Substitutions in a nanobody modelled against VapC

The target is the tRNA(fMet)-specific endonuclease VapC: MKTSGDAAFLIDTYAWVEYFIGSKRGEKVKKIIEDENNTILTPECCLAEIKGWAIRENVDFEELYSITRKVSDIRCILTRDWLDAATIRSELRKTKKGFGMMDALIIAQQKRTACKVVSGDPHFEHLKDVIFI

The starting nanobody, numbered sequentially along its chain, is: EVQLVESGGGLVQPGRSLTLSCAASGFFIVVHVMGWYRQAPGKQRELVAAISNGRTKYADSVKGRFTISRDNAKNSIYLQMNSLRPEDTALYYCAASRIRNPGDPEYWGQGTQVTVSS

Modelled complex:
Amino acid sequence: MKTSGDAAFLIDTYAWVEYFIGSKRGEKVKKIIEDENNTILTPECCLAEIKGWAIRENVDFEELYSITRKVSDIRCILTRDWLDAATIRSELRKTKKGFGMMDALIIAQQKRTACKVVSGDPHFEHLKDVIFI
Amino acid sequence: EVQLVESGGGLVQPGRSLTLSCAASGFFIVVHVMGWYRQAPGKQRELVAAISNGRTKYADSVKGRFTISRDNAKNSIYLQMNSLRPEDTALYYCAASRIRNPGDPEYWGQGTQVTVSS
């Protein structure tokens, strides 16, 4: 029998950064990450974005990578995810101008793994199975 | 909840040494500029030392005597204070600033008193 907090969460780049800096929005992420009953997933594509953020902020990415690996499972991107992301992006751009391929890829992975996305990116607000922070 | 907790202050004689510690929780110090500030009675709070990725900065009055360091694994910073003088007497605060805004700390500790007198 599964207990409360036995859900899986896909933490995107926005949520990771808020967690790292300890913002008020990051407190929500912290509660999710630190619940031992939760499965915490990091999309592989978000590692590239986190590194980009670290470069811009002059932060040592290896320290962020170490933290991310310690508290989450990094999930590979499948060819299926890329192809599904193209369809998802095409549909969402009908109403969300500028919806990016990386965001669509996160949604594709969320759907394949049947988990919830944790993000504060406005593109994700009001989408199904998103914990908007 | 973000917390910065200082320790290691006390009463010491001139010429002696102290080490201050600051333990951070609720965020990761690697993504901030961490600093020590001090405020003597009747004076404005001033920066003593700051540390970020690969860089340190010191007030002129403490160069060569004080050393800031950090331990990312313990999420802590330290201030080694050597050759203490009466003018170093102050309430010492740990603080964290965003790297883009290094002179404007967003998190502060409660402070630890250092008193240097005979």

All structures and binding outcomes described here are computed predictions, not measurements.

The first mutant combines p.Phe28Pro and p.Arg100Pro and is predicted to bind far more weakly than the starting design, which remains the running best. In the starting binder, Phe28 of CDR1 rests against target Tyr19, Phe20 and Ile67 and shares a backbone hydrogen bond with Phe20. Binder Arg100, in CDR3, forms a salt bridge with target Glu57. The mutant cannot be placed reliably on the target. Proline has no aromatic ring, charge or backbone NH, so either substitution could be responsible.

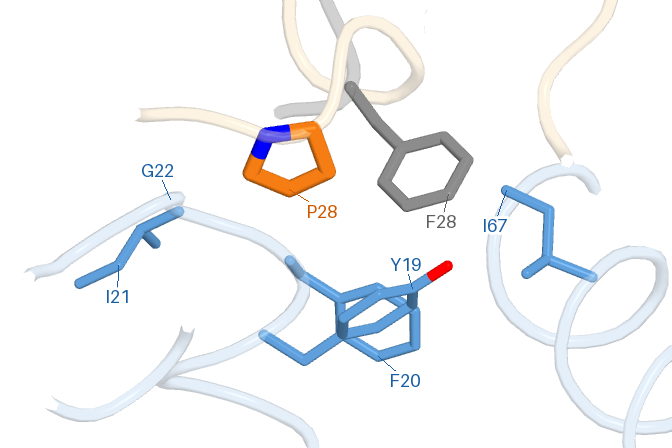
Binder p.Phe28Pro near target Tyr19, Phe20 and Ile67, with the old side chain gray, the new one orange and target residues blue. Dashes in these pictures mark polar contacts in a single prediction; a bond that most other predictions lack is treated as absent in the text.

With p.Arg100Leu and p.Asp104Asn, both in CDR3, the modelled interaction gets weaker. No dependable binding arrangement emerges. Leucine cannot replace the salt bridge from binder Arg100 to target Glu57, whereas binder Asp104 has no consistent contact to lose. The missing positive charge is thus the likelier cause, although the pair does not isolate it.

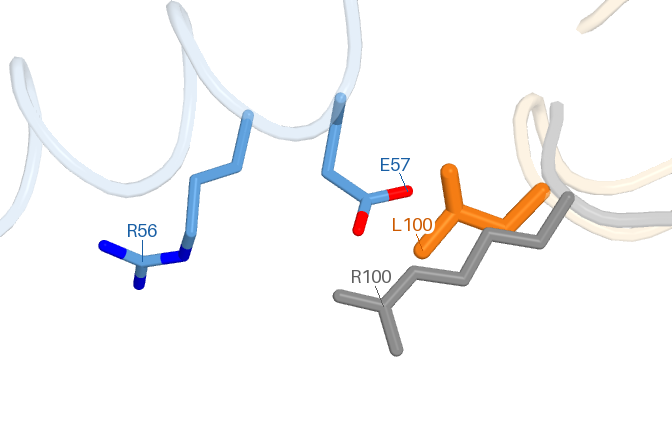
Binder p.Arg100Leu, overlaid on the earlier design's pose, beside target Arg56 and Glu57.

The single substitution p.Phe28Met has a strongly negative predicted effect, and the binder's position becomes uncertain. Methionine is hydrophobic but flexible and not aromatic. This suggests that the patch formed by target Tyr19, Phe20 and Ile67 needs the broad, rigid surface of a ring as well as a nonpolar partner.

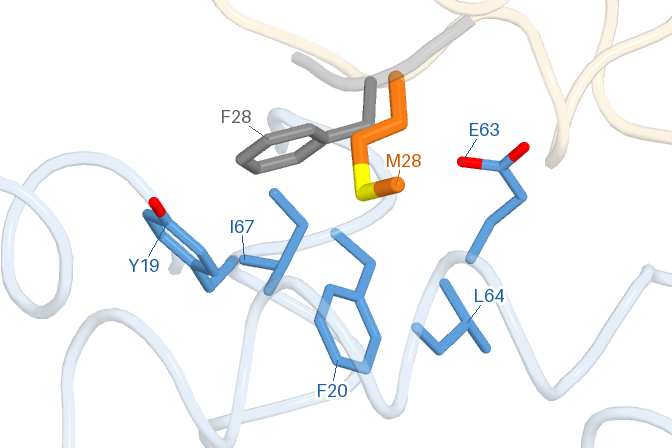
Binder p.Phe28Met with target Tyr19, Phe20, Leu64 and Ile67.

A mutant carrying p.Val30Asn in CDR1 is far inferior by the score. Binder Val30 lies against target Glu63, and the asparagine version finds no settled orientation. Although glutamate is charged at its tip, its stem is nonpolar, and a compact valine may fit against it better than a polar amide does.

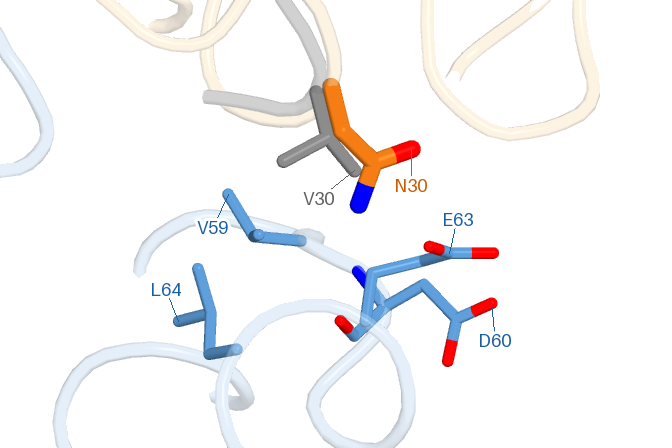
Binder p.Val30Asn, overlaid on the earlier design's pose, near target Asp60, Glu63 and Leu64.

Pairing p.Phe28Ser with p.Val31Leu makes the modelled interaction much weaker. In the running best, binder Val31 sits among target Phe20, Ile21 and Trp53, next to the patch covered by binder Phe28. The mutant yields no trustworthy complex. Serine gives up the ring and leucine may crowd the valine's site, but their contributions cannot be separated.

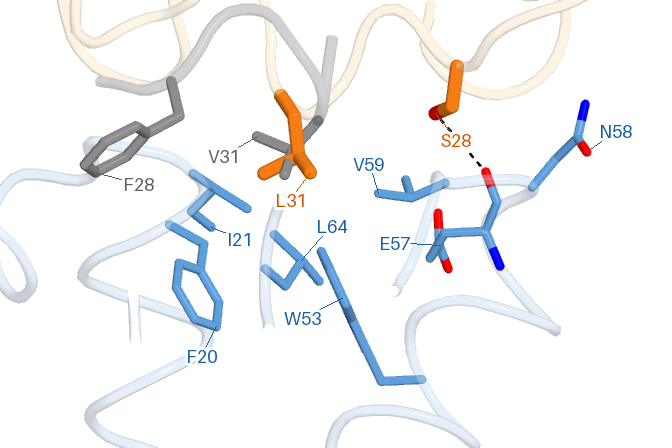
Binder p.Val31Leu and p.Phe28Ser with target Phe20, Ile21, Trp53 and Val59.

For p.Gly26Asn with p.Arg100Ser, the predicted effect is negative. Binder Gly26, in CDR1, only grazes target Gly22 and Lys30, and the mutant's contacts cannot be assigned with confidence. Serine is too short and uncharged to keep the salt bridge to target Glu57, which may explain the decline. Replacing glycine could also restrict the shapes available to CDR1.

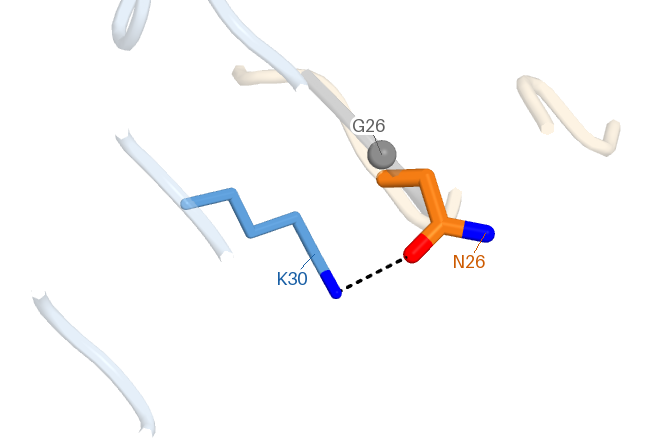
Binder p.Gly26Asn beside target Lys30.

The mutant with p.Phe27Asn and p.Asn53Ser is predicted to bind much more weakly. Before the change, binder Phe27 in CDR1 brushes target Phe20, Ile21 and Gly22, while binder Asn53 in CDR2 leans on target Asp60. Afterwards the docking is undefined. The ring may help to shape CDR1, or serine may be too short to maintain the CDR2 contact.

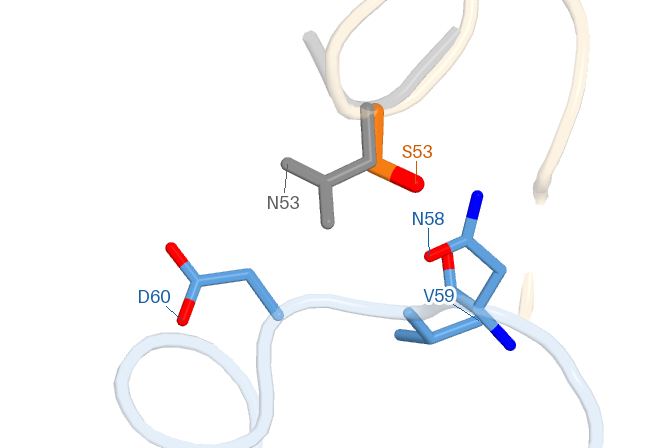
Binder p.Asn53Ser, overlaid on the earlier design's pose, with target Asn58, Val59 and Asp60.

On its own, p.Arg98Asn in CDR3 is inferior by the score. Binder Arg98 lies against target Ile21, presumably using the hydrocarbon portion of its long side chain. Asparagine probably lacks that reach, though the mutant is too uncertainly placed to show this directly.

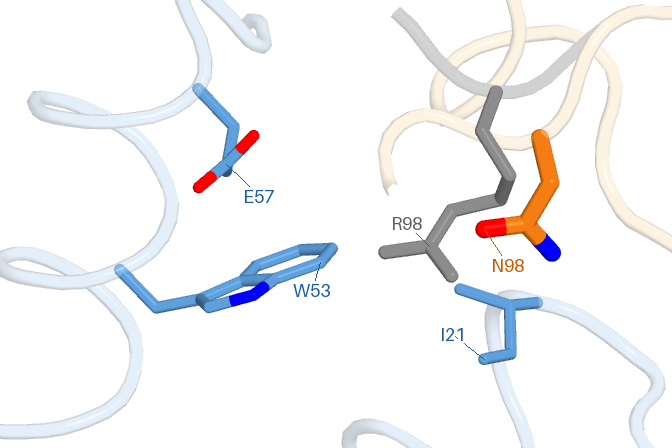
Binder p.Arg98Asn with target Ile21, Trp53 and Glu57.

Introducing p.Phe27Tyr and p.Ile99Arg together gives a large negative predicted effect. Both original binder residues make only marginal contacts, Phe27 around target Ile21 and Ile99, in CDR3, with target Glu57, Asn58 and Val59. The mutant has no reliable bound geometry. Both replacements add polarity, but such light contacts do not explain the size of the loss.

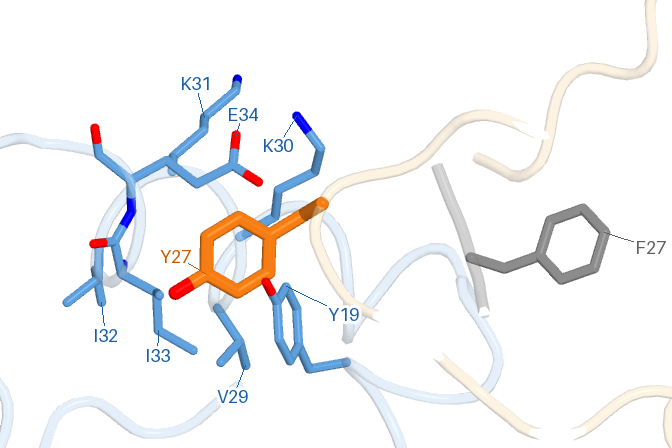
Binder p.Phe27Tyr, overlaid on the earlier design's pose, with target Tyr19 and the stretch from Val29 to Glu34.

The combination of p.Arg55Asn and p.Tyr107Ile is predicted to bind more tightly and replaces the starting design as the running best. Binder position 55, in CDR2, has no persistent target contact before or after. In CDR3, Ile107 gives up the faint contact that Tyr107 makes with target Ile21 and Gly22. The gains appear elsewhere: binder Val31 now reaches target Val59, and binder framework residue Asn72 forms a hydrogen bond with target Glu63. The benefit therefore seems indirect and cannot be assigned to either substitution.

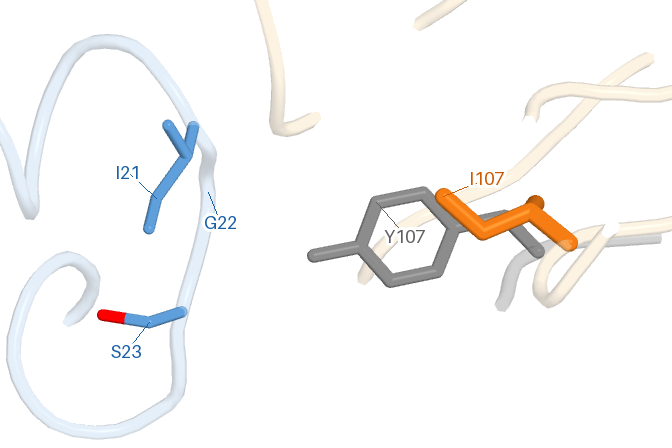
Binder p.Tyr107Ile near target Ile21, Gly22 and Ser23.

On this background, p.Val30Tyr makes the modelled interaction far weaker. The fit of binder Val30 against target Glu63 gives way to an ill-defined complex. Tyrosine may be too bulky to lie against this target helix. Together with the asparagine result, this points to a site suited to a side chain that is both small and nonpolar.

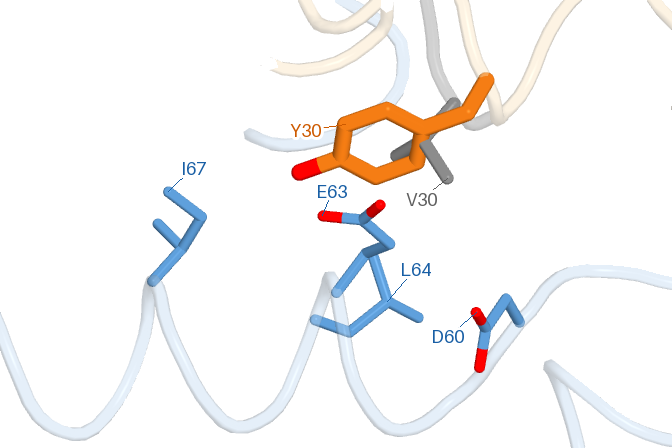
Binder p.Val30Tyr with target Asp60, Glu63, Leu64 and Ile67.

The CDR1 substitution p.His32Phe has a positive predicted effect and is carried forward into the running best. Both the old and new side chains contact target Ile21, and binder Phe27 now settles against that residue too. A nonpolar ring plausibly suits isoleucine better than histidine's polar imidazole does. Since nothing else is changed, the gain belongs to this substitution.

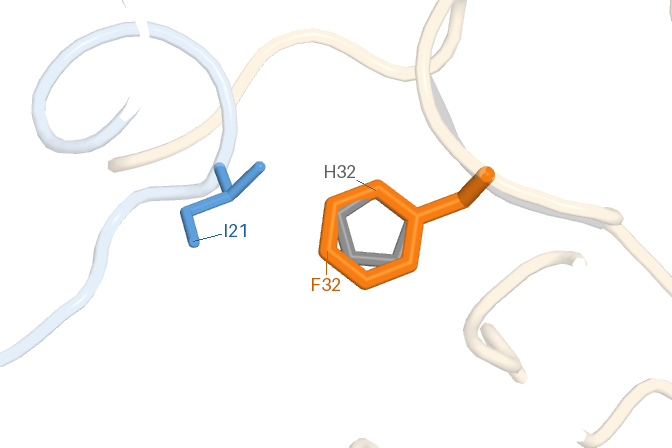
Binder p.His32Phe beside target Ile21.

A mutant bearing p.Val31Trp and p.Asn53Ser is far inferior by the score. In the running best, binder Val31 is surrounded by target Phe20, Ile21, Trp53 and Val59. Binder Asn53 forms a hydrogen bond with the backbone of target Asn58 and contacts Val59 and Asp60. The mutant adopts no credible pose. Tryptophan probably overfills the hydrophobic site, and serine may fall short of the backbone, but neither is tested alone.

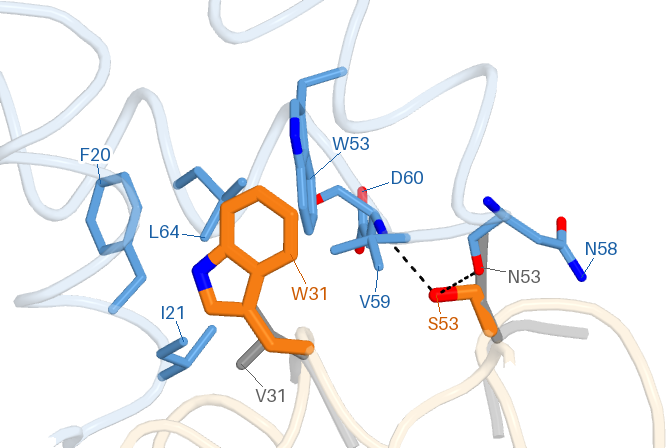
Binder p.Val31Trp and p.Asn53Ser with target Phe20, Ile21, Trp53, Asn58, Val59 and Asp60.

With p.Ile99Pro and p.Ile107Tyr, the modelled interaction gets stronger, and both enter the running best. Binder Ile99 by now rests on target Glu57, which Pro99 only skims. The restored binder Tyr107 forms hydrogen bonds with the backbone of target Ile21 and Gly22, where Ile107 makes no lasting contact, and binder Val31 extends its contacts to target Leu64. Proline may stiffen CDR3 in a useful shape, while tyrosine offers a hydroxyl that isoleucine lacks. The same tyrosine makes only faint contact in the starting design, so its role appears to depend on its surroundings.

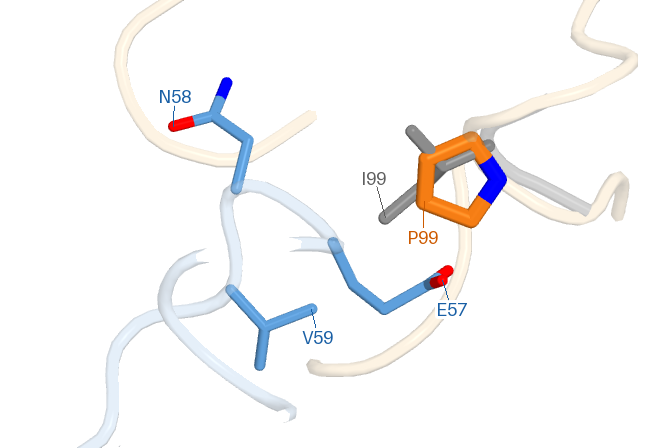
Binder p.Ile99Pro near target Glu57, Asn58 and Val59.

The p.Phe28Thr mutant is predicted to bind far more weakly than the running best. Binder Thr28 keeps the backbone hydrogen bond with target Phe20 and still touches Phe20 and Ile67, but it loses target Tyr19. The backbone bond thus seems insufficient without the ring's wider coverage, in line with the other replacements at this position.

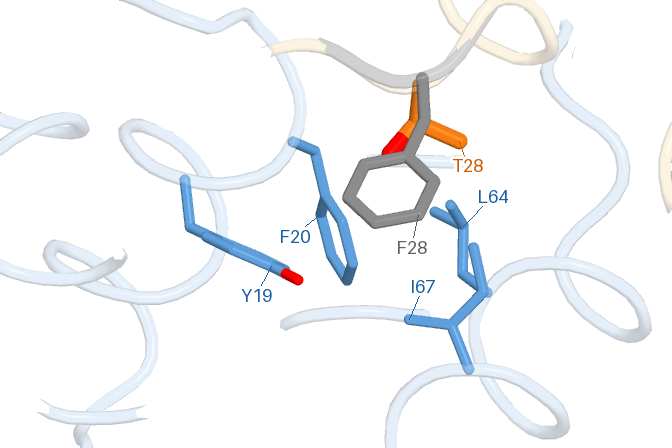
Binder p.Phe28Thr with target Tyr19, Phe20, Leu64 and Ile67.

Combining p.Asn55Ser and p.Arg98Asn has a negative predicted effect, leaving the running best unchanged. Binder position 55 loses a slight contact with target Asn58, and binder Asn98 leaves target Ile21 and merely grazes Glu57. Binder Asn53 gains packing against target Asn58 and Val59. However, the contacts of binder Val2 with target Gly22 and binder Val31 with target Leu64 disappear, as does the hydrogen bond from binder Tyr107 to target Ile21. Because p.Arg98Asn is also unfavorable alone, it is the more probable cause.

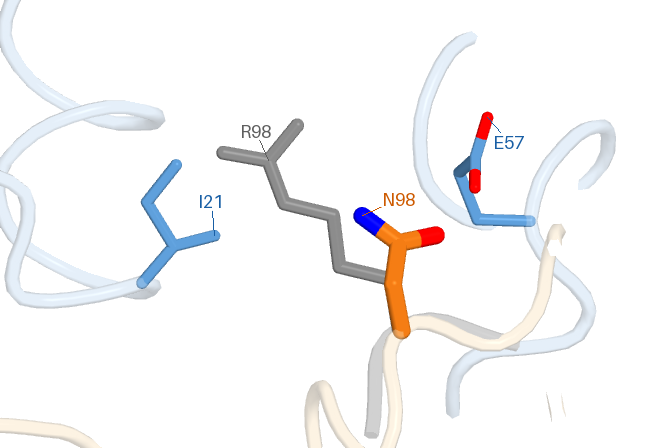
Binder p.Arg98Asn with target Ile21 and Glu57.

The best design overall differs from the start by p.His32Phe, p.Arg55Asn and p.Ile99Pro. It has a confidently modelled interface and is predicted to bind far more tightly than the starting nanobody. Its sequence is: EVQLVESGGGLVQPGRSLTLSCAASGFFIVVFVMGWYRQAPGKQRELVAAISNGNTKYADSVKGRFTISRDNAKNSIYLQMNSLRPEDTALYYCAASRPRNPGDPEYWGQGTQVTVSS

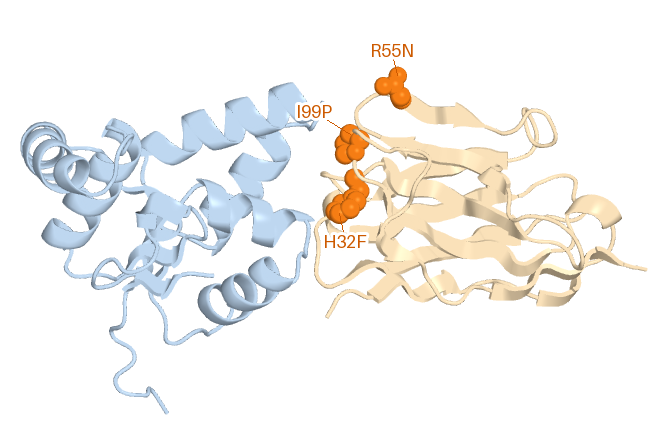
The whole final complex, with the target pale blue, the binder pale orange and side chains that differ from the start as orange spheres.

The predictions favor a binder whose CDR1 covers the hydrophobic surface around target Phe20 and Ile21 with closely matched side chains. Binder position 28 calls for phenylalanine, which spans target Tyr19, Phe20 and Ile67. Compact valines suit binder position 30, against target Glu63, and position 31, among target Phe20, Ile21, Trp53, Val59 and Leu64. Target Ile21 is covered by the binder's Phe27 and Phe32 rings and the long side chain of Arg98.

Around this core, the favored design makes polar links from binder Asn53 to the target Asn58 backbone, binder Asn72 to target Glu63, binder Arg100 to target Glu57, and binder Tyr107 to the target backbone at Ile21 and Gly22. Binder Asn55 and Pro99 accompany predicted gains, though their individual value is unresolved. The predictions argue most clearly against removing the ring at binder position 28, placing a polar or bulky residue at 30, or shortening Arg98 to asparagine. On the less direct evidence of paired substitutions, they also discourage enlarging Val31, making Phe27 more polar, shortening Asn53 or removing the charge at 100.